# Designing a binder for a flavin reductase like domain

The target is a flavin reductase like domain-containing protein from the Terrabacteria group.

Target sequence: MAFKELPLGEVSLNPFTRLDKEWGLVAAGNADASNAMTVSWGGMGTIWNKPVVTIYVRPQRYTKQFVDANDHFTLSFFDSQYKQALSVLGTKSGRDGDKIAEVGFSPVQLDGTTTYEQADLVFVCRKLYADTIKPECFVDASVDEQNYPQRDHHTLYIAEVEHVYQRI

Starting binder sequence: DDEDDEDDEEDEKLKKKAYKYIEEMKKYEEEEDKDEYYDAAFKFLSTMTDLSASGKLEVMKHAREVLGPKKVDEKFGNI

Here is the predicted structure of the unmutated complex.
């Protein structure tokens, strides 16, 4: 139930496997209105002398309006027992029903931004930069052709990691 | 030392599994069986996780053909 804040330098996570194989959950909004979606694409690093995450959201995703409307979002990671819940959260739209309740997740606010009691590790992120991936900027044009046949290019968001919480 | 052959054979097995789950998703969506649909979707995504980058692209192309490109890119385009 409780989370404790960690210094970011004490976090041990390999983003190349934790995102790709274990997935994460992007959530935005507050107790009055929030939404989430599962992601396996993303990044972690440093720019502008700040620790940052990068998330990618397609334009048709319901979560995009929540990410756009809020200064913050969370990126949360879960124990493998929740993998099927993450599958539902990635495939079902929040516009079609209360998918969080359906998977048995319990919303909680960390620093005024929604995450879930079931999360193991939560990054509370403040948006710094947003831009839509541009077709003309692909150095390797085949990446564009293979991933965007519907021309629904992701918006990338670079966000400062303000706090990291680990479940107790 | 046949690492490339084993990797290709494993990828082909995974693609066949993914194609099977795509057909199951189509079936259960038509039958309006939500529980079986999301079970098939979970198996599909789990199978995708283990595919090579090229295998993922081939399977996504097939999924778009069978399930509809807008639906697929909306539901699975961040996996």
């Amino acid at each position: 139930m409780a989370f404790k804040e960690l210094p970011l330098g004490e976090v041990s996570l390999n983003p190349f496997t934790r995102l790709d194989k274990e997935w994460g959950l992007v959530a935005a909004g507050n107790a009055d209105a929030s939404n989430a979606m599962t992601v396996s694409w993303g990044g972690m690093g440093t720019i502008w002398n700040k620790p940052v995450v990068t998330i990618y959201v397609r334009p048709q995703r319901y979560t995009k309006q929540f990410v756009d409307a809020n200064d913050h979002f969370t990126l949360s990671f879960f124990d493998s027992q929740y993998k099927q819940a993450l599958s539902v959260l990635g495939t079902k739209s929040g516009r079609d029903g209360d998918k969080i309740a359906e998977v048995g997740f319990s919303p909680v606010q960390l620093d005024g931004t929604t995450t879930y009691e079931q999360a193991d590790l939560v990054f509370v992120c403040r948006k710094l930069y947003a831009d839509t991936i541009k077709p003309e900027c692909f150095v390797d044009a085949s990446v564009d052709e293979q991933n965007y046949p519907q021309r629904d290019h992701h918006t990338l968001y670079i966000a400062e990691v303000e706090h990291v919480y680990q479940r107790i | 030392d046949d690492e490339d052959d084993e990797d290709d054979e494993e990828d082909e097995k995974l693609k066949k599994k993914a194609y099977k789950y795509i057909e199951e998703m189509k079936k259960y969506e038509e039958e309006e069986d939500k529980d079986e649909y999301y079970d098939a979707a979970f198996k599909f995504l789990s199978t995708m996780t283990d595919l090579s980058a090229s295998g993922k692209l081939e399977v996504m192309k097939h999924a778009r053909e069978v399930l509809g490109p807008k639906k697929v890119d909306e539901k699975f385009g961040n996996i």

Every structure and outcome here is a computed prediction, and none rests on measured binding.

## The binder's tail and helices

In the binder's fourth helix, D73 lies near the target's like-charged D152, and E74 contacts target Q60, R61 and R95. In the tail, N78 hydrogen-bonds to target S40, Y56 and H154. What follows from D to M at position 73, E to D at 74 and N to D at 78?

Predicted binding is essentially unchanged, so the starting design remains the template, the best so far. D78 forms salt bridges with target R58 and R61 and M73 removes the repulsion, but the links to R95 and Y56 disappear. Gains and losses may cancel.

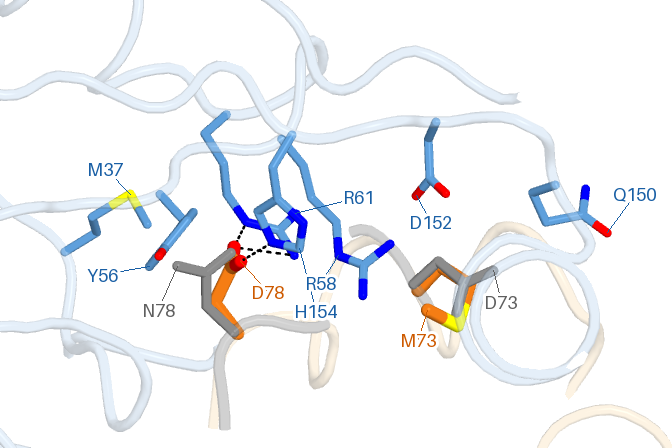
N to D at 78 and D to M at 73 near target R58, R61 and D152, with old side chains gray, new ones orange and target residues blue. In every panel, a dashed line is a polar contact in that particular model; the text goes by what most predictions agree on, which may be fewer bonds.

Binder F42 rests against target K83, Q84 and S87, K56 pairs with D20, K75 contacts T91, and the backbone of I79 bonds to W41. How does the template fare with F to V at position 42, K to A at 56, K to R at 75 and I to K at 79?

The predicted effect is strongly negative. No reliable binding arrangement emerges, so contacts cannot explain why.

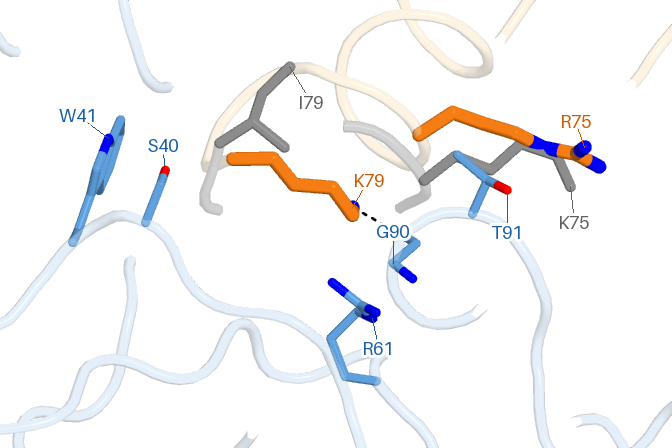
I to K at 79 and K to R at 75, with target W41, G90 and T91.

Binder L45 leans on target W23 and S87, L57 on Q146, and I79 bonds to W41. What about L to F at position 45, L to K at 57 and I to E at 79?

This round is computed to be highly unfavorable, with no dependable complex. Trading hydrophobic side chains for charges may contribute.

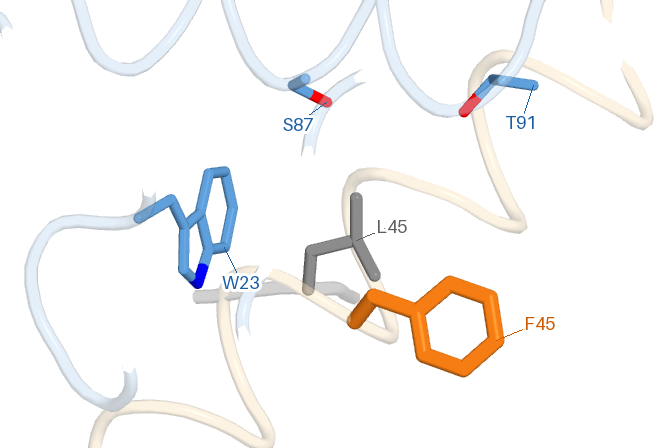
L to F at 45, with target W23, S87 and T91.

Binder Y38 covers target T91 and K92, F42 the K83–S87 stretch, and P69 Q150, while E74 pairs with R95. What comes of Y to E at position 38, F to E at 42, P to S at 69 and E to Y at 74?

Binding is predicted to be greatly impaired, and the binder cannot be placed with confidence. Replacing the second helix's rings with acids could cost hydrophobic packing.

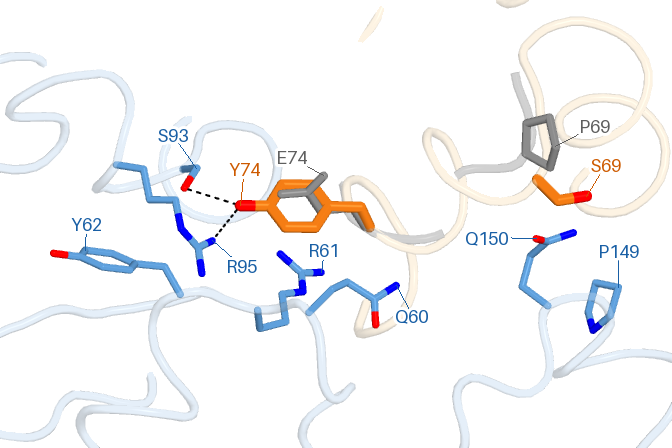
E to Y at 74 and P to S at 69, with target Q60, R95 and Q150.

Binder D39 grazes target Q84, F42 lies against it, R64 meets P149, and K75 bonds to T91's backbone. What is the effect of D to N at position 39, F to T at 42, R to Y at 64 and K to L at 75?

The set is computed to be very unfavorable. Without a trustworthy model of the complex, the cause stays open.

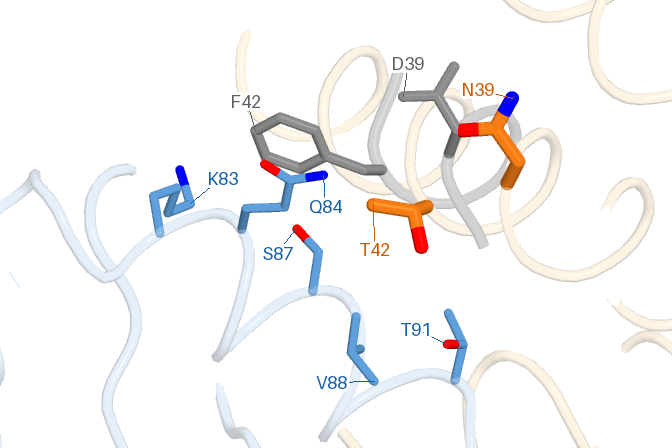
F to T at 42 and D to N at 39, with target K83, Q84 and S87.

Binder T49 touches target K21, R64 touches P149, and G77's backbone bonds to R58 and H154. How do T to V at position 49, R to W at 64 and G to E at 77 turn out?

The predicted effect is negative and large. V49 and W64 keep their partners, while E77 pairs with target R61 but loses glycine's backbone bonds. The tail may need glycine's flexibility here.

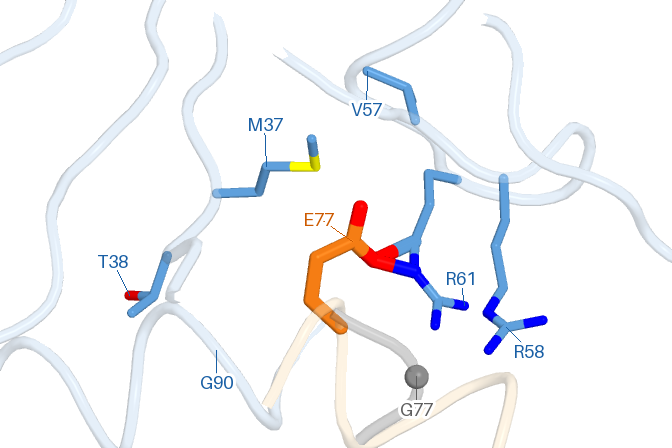
G to E at 77, with target M37, T38, R58 and R61.

Binder Y38 sits on target T91 and K92, F42 on K83, Q84 and S87, and E74 reaches Q60, R61 and R95. What happens with Y to N at position 38, F to Y at 42 and E to K at 74?

These substitutions are predicted to impair binding. Y42 keeps the same neighbors, N38 shifts to target V88 and E102, and K74 retains only Q60. A lysine probably suits this arginine-rich patch poorly.

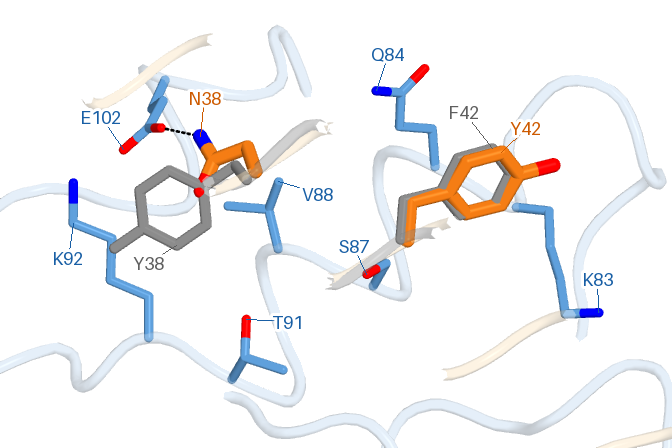
F to Y at 42 and Y to N at 38, with target S87, V88, T91 and E102.

Binder L45 contacts target W23 and S87, K56 pairs with D20, E74 with R95, and I79 bonds to W41. What of L to K at position 45, K to P at 56, E to D at 74 and I to M at 79?

The outcome is computed to be severely unfavorable, with no credible bound structure. Proline may disrupt the third helix, and lysine may be a poor replacement beside W23.

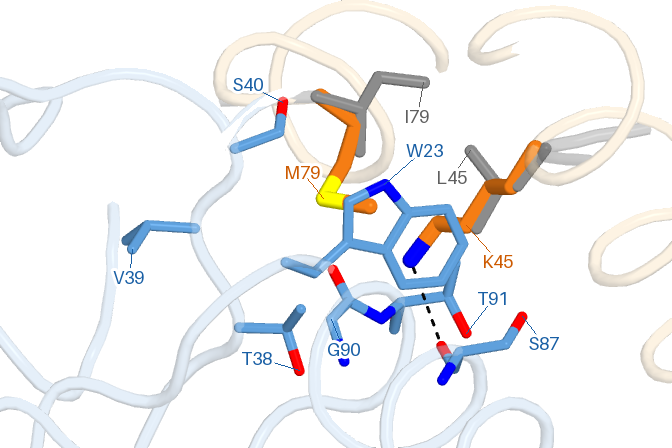
I to M at 79 and L to K at 45, with target W23, S87 and G90.

## Around target W23, S40 and S87

Binder Y38 touches target T91 and K92, S46 has no steady partner, N78 bonds to S40, Y56 and H154, and I79 to W41. What results from Y to Q at position 38, S to I at 46, N to D at 78 and I to F at 79?

The combination is predicted to improve binding and becomes the template. Q38 hydrogen-bonds to target T91, I46 reaches K83, D78 pairs with R61, and F79 nestles against W23, T38 and G90. Added hydrophobic contact plausibly helps, since D78 brought no net gain in the first round.

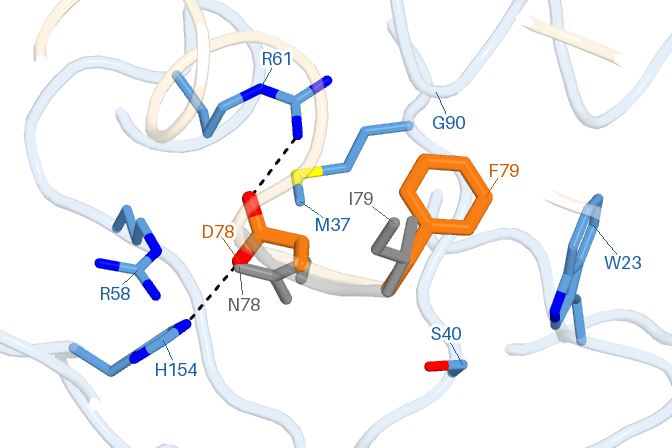
N to D at 78 and I to F at 79, with target W23, R61, G90 and H154.

Binder F42 lies along target K83, Q84 and S87, P69 meets Q150, K75 brushes G90 and T91, and F79 contacts W23, T38 and G90. How do F to I at position 42, P to A at 69, K to R at 75 and F to I at 79 compare?

The predicted effect is sharply negative. I79 loses target G90, I42 shifts to S87 and V88, and I46 leaves K83. Poorer filling at both sites is a possible reason.

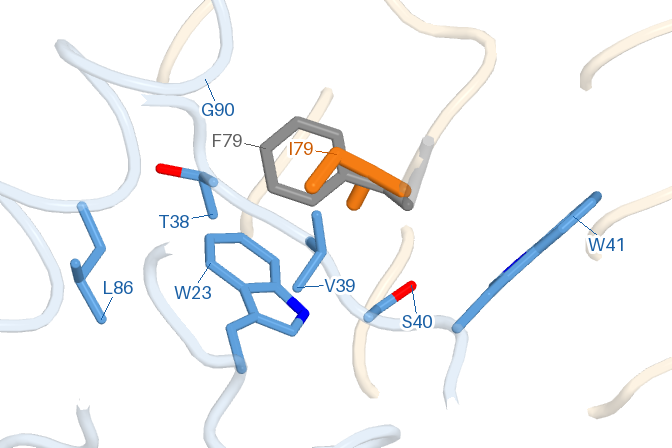
F to I at 79, with target W23, T38 and G90.

Binder F42 and F79 hold those same contacts, and D78 binds target M37, S40, R61 and H154. What follows from F to I at position 42, D to E at 78 and F to W at 79?

This round is computed to be unfavorable. E78 and W79 gain contacts, but I42 touches only target S87, I46 leaves K83, and binder R64 nears the like-charged R58. Losses along the helices may outweigh the tail's gains.

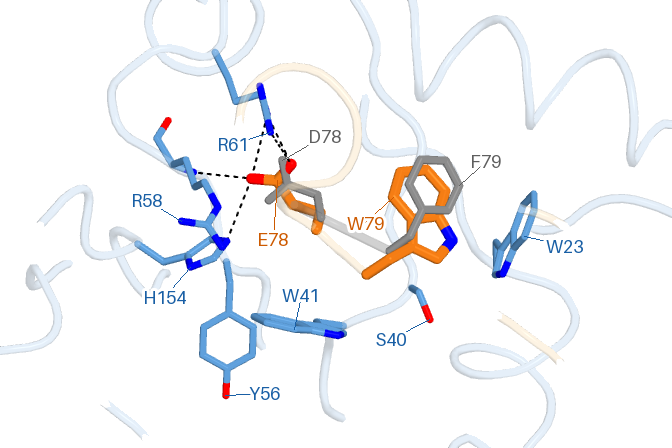
D to E at 78 and F to W at 79, with target W23, S40, R61 and H154.

## The binder's helical faces

Binder A40 has no steady partner, F42 covers target K83, Q84 and S87, and D73 sits near D152. What do A to V at position 40, F to V at 42 and D to S at 73 bring?

They are computed to be favorable and carry forward. S73 hydrogen-bonds to target R58 and D152, V42 fits against Q84, S87 and V88, and V40 makes no lasting contact. Turning repulsion into hydrogen bonding probably helps. V42 also appeared in the second round, so it evidently need not be harmful itself.

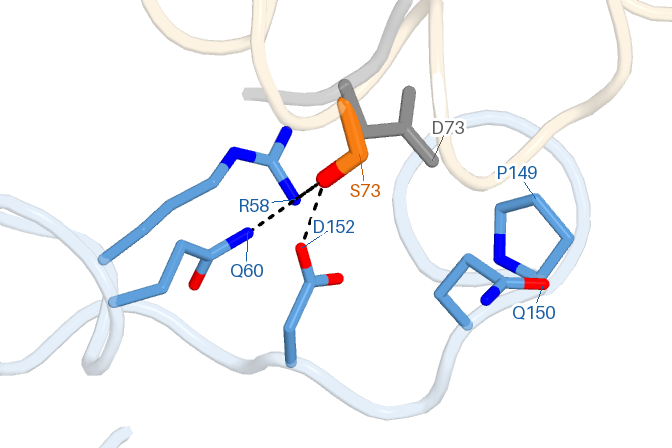
D to S at 73, with target R58, Q60 and D152.

Binder T49's backbone bonds to target K21, H62 has no steady partner, and R64 bonds to Q146's backbone. How about T to S at position 49, H to E at 62 and R to Q at 64?

The predicted effect is positive, and the template takes all three. S49 touches target W23 and bonds to K83, Q64 keeps the Q146 bond, and E62 stays clear. Serine's new bond may contribute, though no variant isolates it.

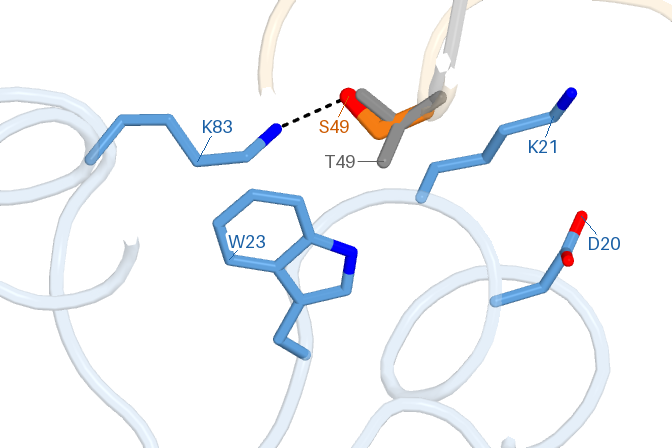
T to S at 49, with target K21, W23 and K83.

## The tail and its neighbors

Binder Q64 bonds to target Q146, K75 to T91, and F79 lies against W23, T38, V39 and G90. What comes of Q to R at position 64, K to R at 75 and F to I at 79?

Binding is predicted to be impaired. R64 keeps its bond, but R75 only skims target G90 and T91, I79 loses T38 and G90, and G77 releases H154. The tail seems less well seated.

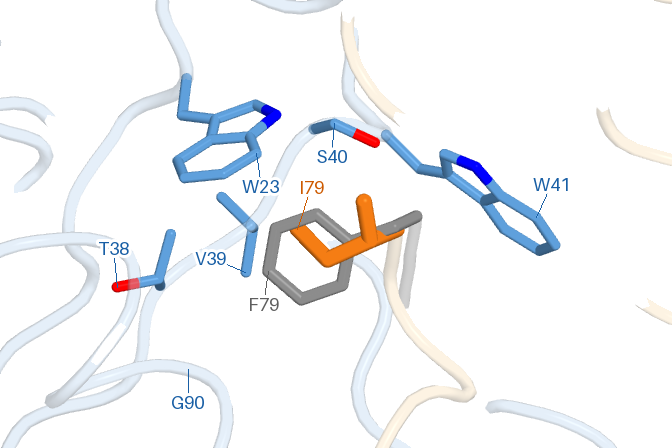
F to I at 79, with target W23, T38, V39 and G90.

Binder Q38 bonds to target T91, F76 rests on it, and D78 engages V39, S40, R61 and H154. What happens with Q to A at position 38, F to I at 76 and D to Q at 78?

The set is computed to be strongly unfavorable. A38 and I76 hardly reach the target, and Q78 moves to target W23 and T38. Losing the acid's network probably dislodges the tail.

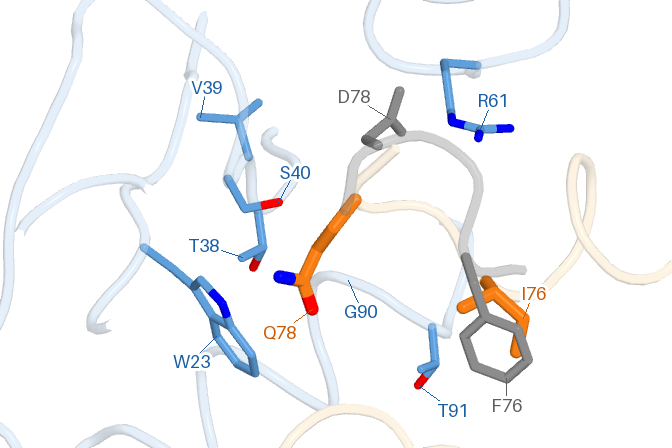
D to Q at 78 and F to I at 76, with target W23, T38, R61 and T91.

Binder V42 contacts target Q84, S87 and V88, E74's backbone bonds to R61, and D78 ties together S40, R61 and H154. What is the effect of V to Y at position 42, E to R at 74 and D to H at 78?

These substitutions are predicted to impair binding greatly. Y42 loses target Q84, R74 keeps its backbone bond, and H78 gives up R61 and H154. Removing both acids near the target's arginines is a likely cost.

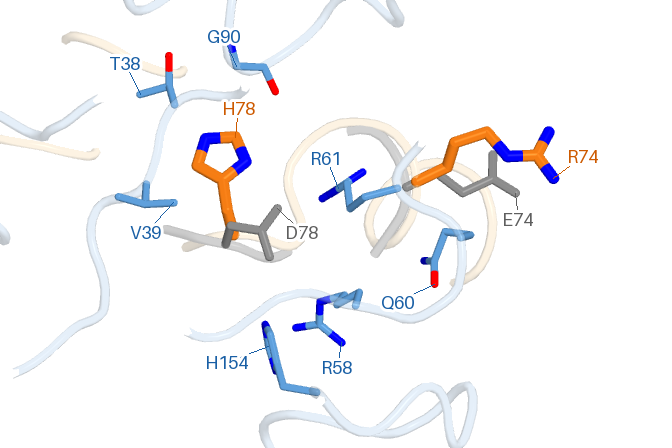
D to H at 78 and E to R at 74, with target R58, R61 and H154.

## What this target wants

The best design comes from the thirteenth round, with a confidently modelled interface and predicted binding far better than at the start.

Final binder sequence: DDEDDEDDEEDEKLKKKAYKYIEEMKKYEEEEDKDEYQDVAVKFLITMSDLSASGKLEVMKEAQEVLGPKKVSEKFGDF

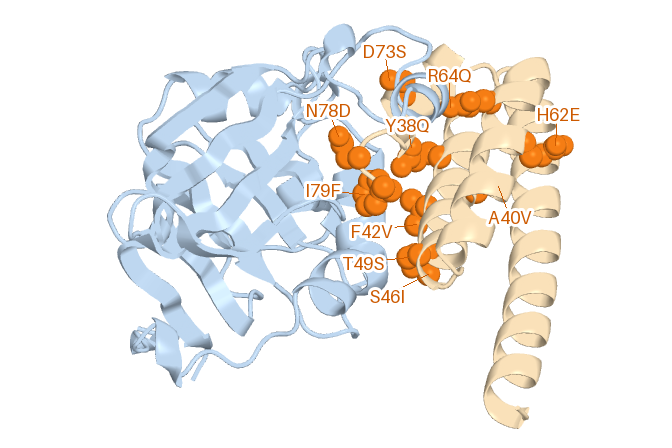
The whole final complex, with the target pale blue, the binder pale orange and side chains that differ from the start as orange spheres.

The predictions favor a binder tail with glycine at 77 for backbone bonds to target R58 and H154, aspartate at 78 for S40, R61 and H154, and phenylalanine at 79 against W23 and G90. Just before it, they favor serine at 73 beside target D152, an acid at 74, and K75 and F76 on T91. The second helix does best with hydrophobic V42, L45 and I46 along target S87, flanked by hydrogen-bonding Q38 and S49. In the third, K56 pairs with target D20 and Q64 bonds to Q146.

The predictions disfavor positive charge at binder position 74, a glutamate at 77, glutamine or histidine at 78, and a smaller or charged residue at 79. Because substitutions always came in groups, each single-position preference remains an inference.